# Side-Chain Replacements in a Nanobody Against a RelE/ParE Family Toxin

The target was a type II toxin-antitoxin system RelE/ParE family toxin from Pseudomonadota.

Target sequence: MPHPFRINIAPLAEWTLKDIESFKSATIGAKLAAEFVDQLFLDSLAAISEDPTRYRFNHHLSQRGLSVRERLDPDSEYRMLCEFDGETIQVLMFCSMKQDFDTTLYRYQILK

Starting nanobody, numbered sequentially along its chain: EVQLVESGGGLVQAGGSLRLSCVASGITLSDRPIAWYRQPPGNERDWVATIFRDVTVYADSVKGRFTVSRDNAKNTLYLQMNSLEPEDTATYYCWDYREAIWGQGTLVTVSS

Here is the predicted structure of the unmutated complex.
Amino acid sequence: MPHPFRINIAPLAEWTLKDIESFKSATIGAKLAAEFVDQLFLDSLAAISEDPTRYRFNHHLSQRGLSVRERLDPDSEYRMLCEFDGETIQVLMFCSMKQDFDTTLYRYQILK
Amino acid sequence: EVQLVESGGGLVQAGGSLRLSCVASGITLSDRPIAWYRQPPGNERDWVATIFRDVTVYADSVKGRFTVSRDNAKNTLYLQMNSLEPEDTATYYCWDYREAIWGQGTLVTVSS
């Protein structure tokens, strides 16, 4: 199996990382917030790049016919949503592990 | 044309140190995730470390012994390898996730 795969970072993924950073900045300051989101991003990239097929499909999105995988990061309490077509990993968005299905689907669909 | 050129490999005794370089052209290393990988003789490529902005994540096998750094003015990525072991013998590559390109590699041989 060839590794690593090409990674495309969707605009929504960049937007949601900036949104998380802005949210964290209010409590831990700009420097620590930037480090927080960079760590989340790099941990997610390292994990998904090794083998994207290890990460299960999001249950609720699968019921809607969408093949979107998720990687949970319990330490940060955030998740990454991505797609994988066998050659390219599409990093779609980052969101709280507490974010409900309707919110996740709404953001995915309006920014696709 | 995007190119990554690794250098600094060589023969070193176990316990020794070596610093590898990866010079990039056609891309700016500071605005994207870049990784070090290695390919031991007769084996597949293994992830070593990834850097993005001010955050670096490491494979467990190299934590505490290897350090990644970047010189933005020279558009160059470094891998400082300390406390080298025979198991570190490999061709070392840098990898740009966005362009999906490898460098030519630089061979490190660690003798016992």

All structures and outcomes were computed rather than measured, with each effect judged by comparing predicted interfaces.

## Round 1: T50I and R53I

Together, the CDR2 replacements T50I and R53I were predicted to impair binding. In the starting nanobody, T50 only grazed target L42, while R53 formed a salt bridge with target D38. The variant could not be placed reliably on the target. Isoleucine cannot pair with a carboxylate, so losing the bridge was a plausible cause, although the replacements were not separated. The starting design remained the parent.

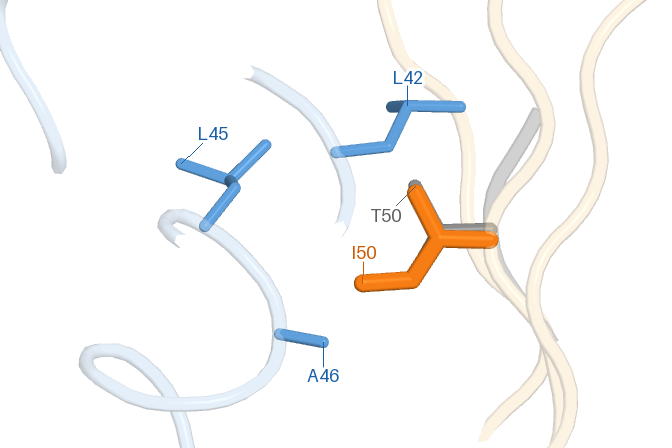
T50I beside target L42, L45 and A46, with the old side chain in gray, the new one in orange and target residues in blue. The close-ups each come from a single predicted structure, whose polar contacts are dashed; the text follows the consensus of the predictions, so the two can differ.

## Round 2: E99K

With E99K in CDR3, the nanobody was expected to be a weaker binder, and the replacement was dropped. Binder E99 had made only marginal contact with target R6, and the variant had no dependable pose. Reversing the charge may have turned attraction to that arginine into repulsion, since charges act without close packing.

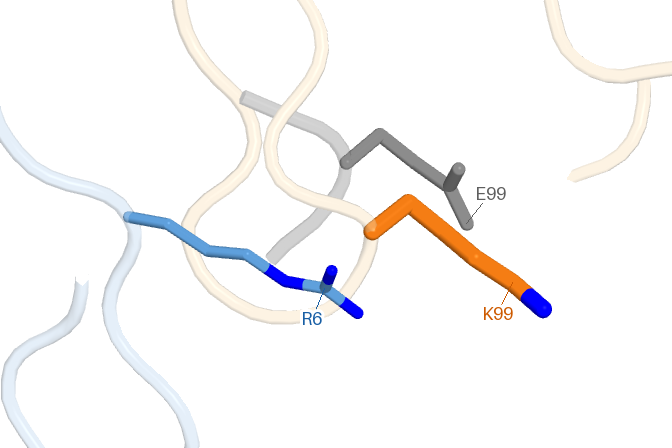
E99K beside target R6.

## Round 3: Y97L

The CDR3 replacement Y97L was predicted to impair binding and was not kept. Binder Y97 had rested against target I7, and their backbones shared a hydrogen bond. Leucine offers the same backbone groups, yet its complex was uncertain, suggesting that the aromatic side chain helped hold the loop against the target strand.

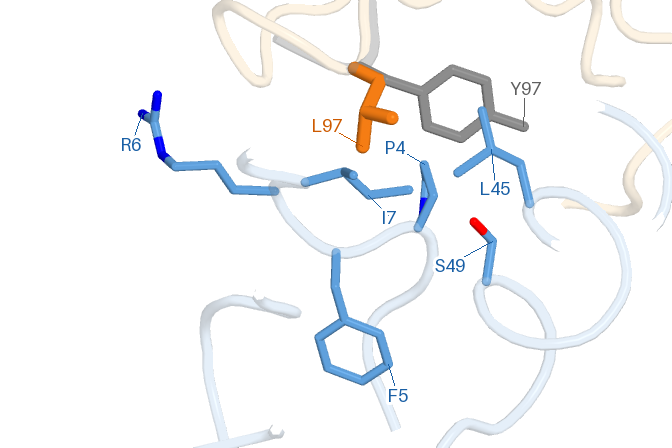
Y97L, laid onto the parent's pose, with target P4, F5, R6, I7, L45 and S49.

## Round 4: V57I

V57I, in CDR2, was predicted to improve binding. Both valine and isoleucine lay against target L42, and binder W102 gained a contact with target P2. Isoleucine keeps valine's branched, nonpolar character while adding a carbon, which probably let it fit this hydrophobic part of the target helix more fully. The variant became the parent.

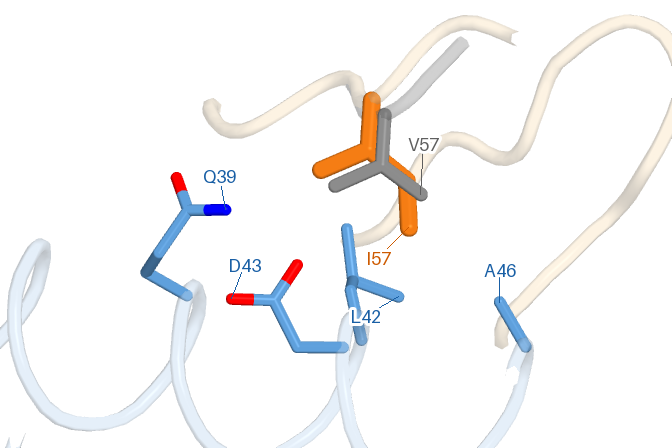
V57I with target Q39, L42, D43 and A46.

## Round 5: P33R

Introducing P33R into CDR1 gave what was expected to be a much weaker binder. The parent's proline had nestled against target F41 and L45, whereas no reliable arrangement emerged with arginine. A long, charged side chain was probably hard to accommodate on this nonpolar patch, and proline's restraint on the loop was also lost. Proline was retained.

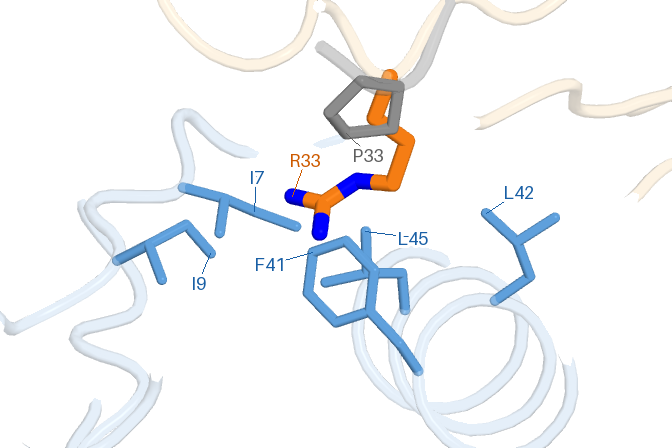
P33R, laid onto the parent's pose, with target I7, I9, F41, L42 and L45.

## Round 6: F52V

F52V, in CDR2, was predicted to impair binding severely and was discarded. Binder F52 had spanned target D38, F41 and L42, about a turn of helix. The variant's placement was unresolved. Valine is hydrophobic too, so the result suggested that the site needed the reach and broad face of the ring.

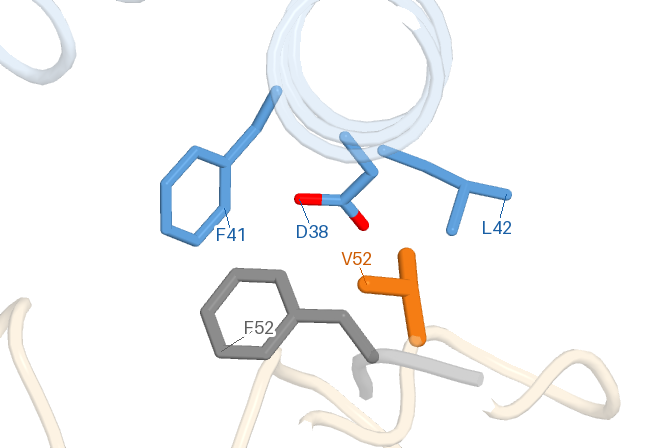
F52V with target D38, F41 and L42.

## Round 7: P33H and E99S

A variant combining P33H in CDR1 with E99S in CDR3 was expected to be a far weaker binder, leaving the parent unchanged. Binder P33 had contacted target F41 and L45, and binder E99 had skimmed target R6, but the new contacts could not be assigned. Histidine may have been too bulky and polar for the hydrophobic patch, though its effect could not be distinguished from that of E99S.

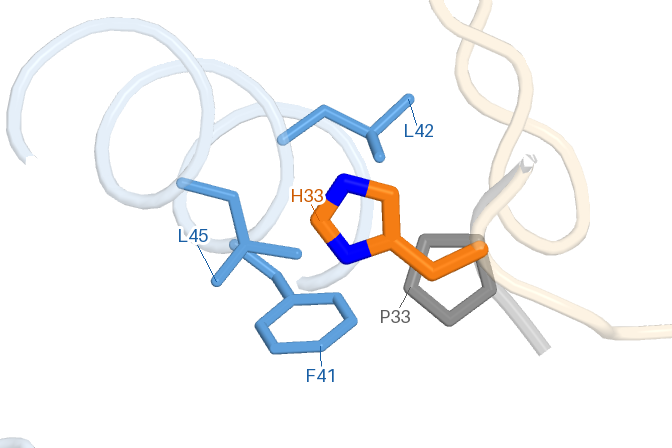
P33H, laid onto the parent's pose, with target F41, L42 and L45.

## Round 8: T50V

The CDR2 replacement T50V was predicted to impair binding greatly and was set aside. Binder T50 had scarcely reached target L42, and the variant gave no trustworthy pose, so the contacts did not explain the size of the effect. Valine has nearly threonine's shape but, like the isoleucine tried earlier, lacks its hydroxyl. That group may have supported the nanobody's local structure.

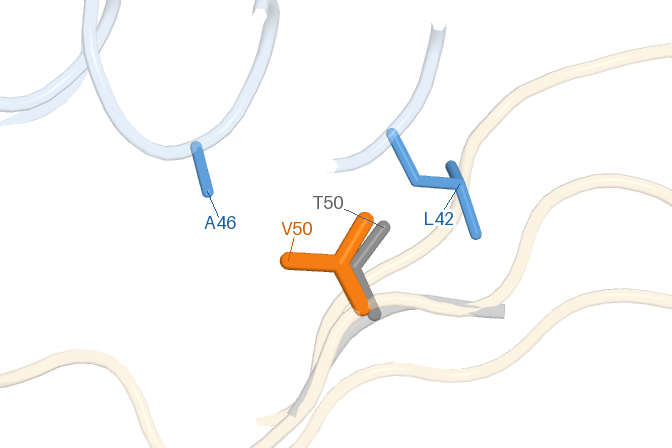
T50V, laid onto the parent's pose, with target L42 and A46.

## Round 9: E99Y

With E99Y in CDR3, the design was expected to be a much weaker binder, so glutamate stayed. The parent's E99 only brushed target R6, and the tyrosine variant could not be positioned with confidence. Lysine, serine and tyrosine all removed the negative charge, which hinted that this charge mattered more than the slight contact implied.

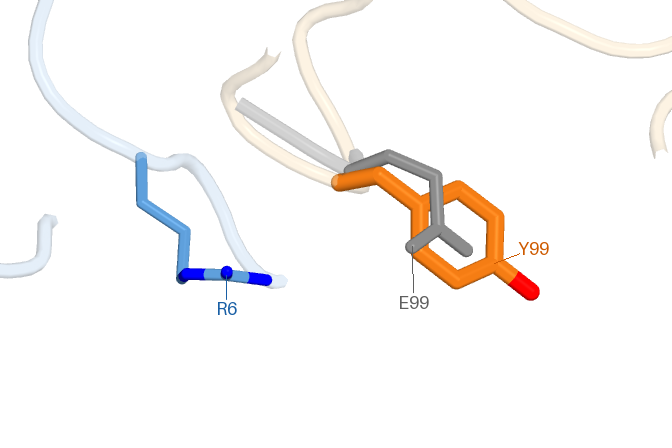
E99Y, laid onto the parent's pose, beside target R6.

## Round 10: D54S and V55S

The neighboring CDR2 replacements D54S and V55S were predicted to improve binding. Binder D54 had lacked a steady partner, while V55 lay against target D38, Q39 and L42. Afterward, S54 lightly touched target D38, and S55 both packed against it and hydrogen-bonded to it. Elsewhere, binder P33 reached target I9 and binder E44 met target M1 and P2, while binder W102 lost its contact with P2.

Removing a negative charge near target D38 and supplying a hydrogen-bond donor could both have helped, so neither replacement could be credited alone. Both were carried forward alongside V57I.

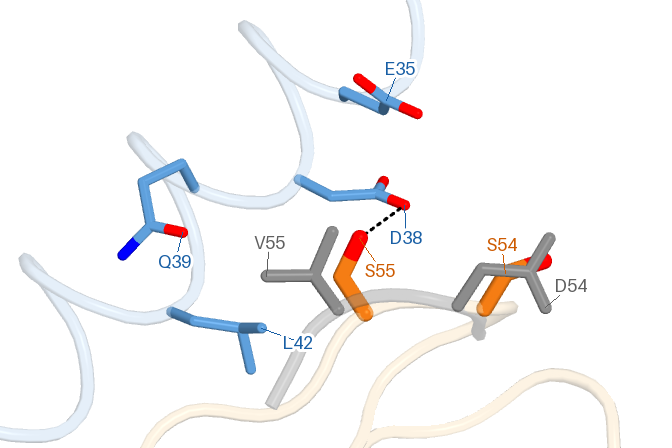
D54S and V55S with target E35, D38, Q39 and L42.

## Round 11: R53L

R53L, in CDR2, was predicted to impair binding sharply and was rejected. In the parent, R53 formed salt bridges with target E21 and D38 and also leaned on D38. With leucine, no convincing complex emerged. Like isoleucine in the first round, leucine offered nothing to these acidic groups, supporting the inference that the position needed arginine's charge and reach.

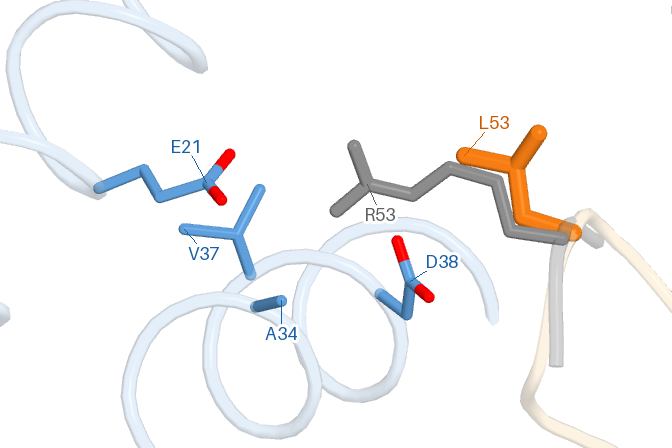
R53L with target E21, A34, V37 and D38.

## Round 12: P33R and R98K

Pairing P33R in CDR1 with R98K in CDR3 produced a design expected to be a far weaker binder, and neither replacement was kept. Binder P33 had contacted target I9, F41 and L45, and binder R98 had formed a salt bridge with target E14. The variant's orientation was uncertain. P33R alone had been very unfavorable in an earlier parent and could have accounted for the result, leaving open whether lysine could serve at position 98.

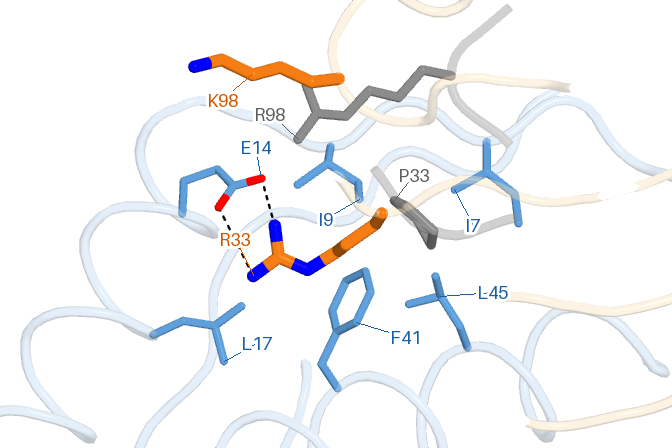
P33R and R98K with target I7, I9, E14, L17, F41 and L45.

## Round 13: S55N and Y97T

S55N in CDR2 and Y97T in CDR3 were jointly predicted to impair binding by a wide margin, so the parent stood. Binder S55 had hydrogen-bonded to target D38, and binder Y97 had lain against target I7. No reliable contacts could be read for the variant. Threonine, like leucine before it, removed the aromatic ring, but asparagine might also have disturbed the fit at target D38.

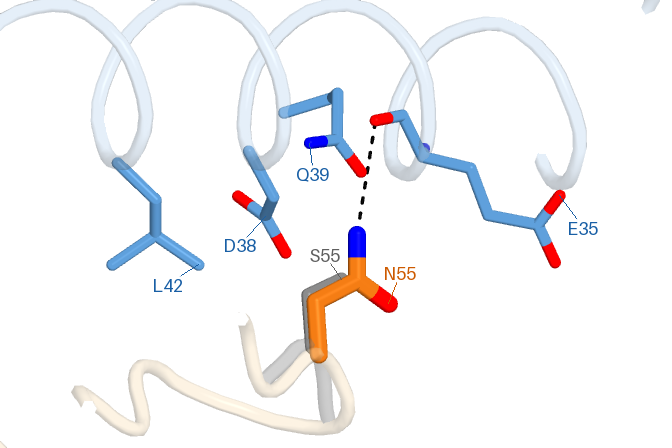
S55N with target E35, D38, Q39 and L42.

## Round 14: S55K

The CDR2 variant S55K was expected to be a weaker binder and was not adopted. Lysine stretched across target E35, D38 and Q39, hydrogen-bonding to Q39 where serine had bonded to D38. Meanwhile, binder E44, W95 and W102 lost contact with target P2, P4 and H3, respectively. Although its charge suited the acidic surface, the longer side chain may have shifted the nanobody away from the target's N-terminal segment.

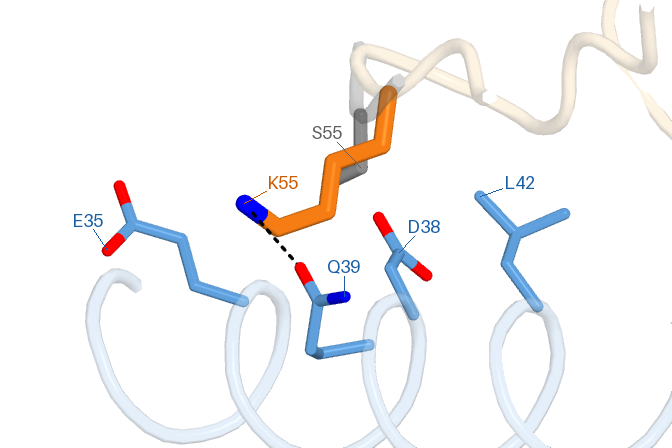
S55K with target E35, D38, Q39 and L42.

## Round 15: A100I

A100I, in CDR3, was predicted to impair binding. Isoleucine kept alanine's contact with target R6 and added target F5, and binder Y97 regained its backbone hydrogen bond with target I7. However, binder Y37, E44 and W102 parted from target P4, P2 and H3, respectively. The extra bulk apparently gained local contact at the expense of the framework's fit, and alanine was retained.

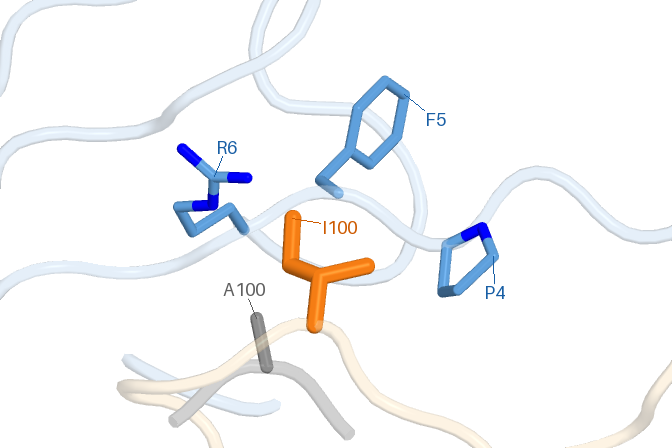
A100I with target P4, F5 and R6.

## Round 16: R32H

With R32H in CDR1, the nanobody was expected to be a much stronger binder. Neither arginine nor histidine held a steady contact with the target, so direct interactions did not explain the gain. Elsewhere, binder Y37 gained a hydrogen bond to the backbone of target P2, binder W47 settled against P2, and binder S54 gained a backbone hydrogen bond to target D38. Binder P33 lost target L45, and binder E44 lost target M1 and P2. Histidine may have acted indirectly, altering CDR1 and the seating of the nanobody. The replacement was kept.

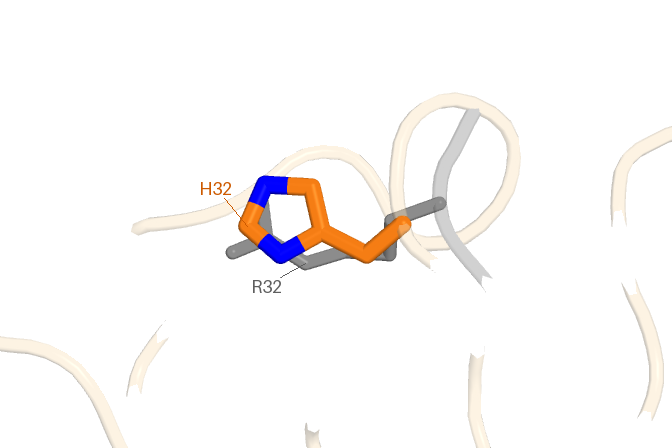
R32H, with no target residue close enough to be drawn.

## The design with R32H, D54S, V55S and V57I

The best design overall carried these four replacements. Its interface was modelled with confidence, and it was expected to be a far stronger binder than the starting nanobody.

Final sequence: EVQLVESGGGLVQAGGSLRLSCVASGITLSDHPIAWYRQPPGNERDWVATIFRSSTIYADSVKGRFTVSRDNAKNTLYLQMNSLEPEDTATYYCWDYREAIWGQGTLVTVSS

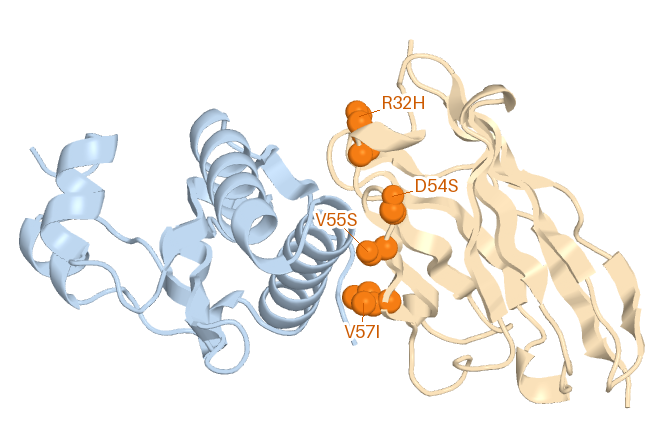
The final complex, with the target in pale blue, the binder in pale orange and the side chains changed by R32H, D54S, V55S and V57I as orange spheres.

## What the predictions favored

Against the nonpolar helix face around target F41 and L42, the predictions favored a compact proline at binder position 33, an aromatic ring at 52, isoleucine at 57 and hydroxyl-bearing threonine at 50. The acidic patch at target E21 and D38 was best met by binder R53, with small, neutral serines at 54 and 55, which were introduced only as a pair.

Along the target strand from R6 to I9, the preferred CDR3 kept aromatic Y97, acidic E99 and small A100, with R98 paired to target E14. Binder Y37, W47, W95 and W102 held target P2 and P4, although these binder positions were never varied. Histidine was favored over arginine at binder position 32, despite lacking a steady contact.

The predictions argued against bulky polar residues at binder position 33, smaller nonaromatic ones at 52 or 97, nonpolar ones at 50 or 53, and loss of the acid at 99. They also disfavored lysine at 55 and isoleucine at 100, whose added local contacts came with losses at the target's N terminus.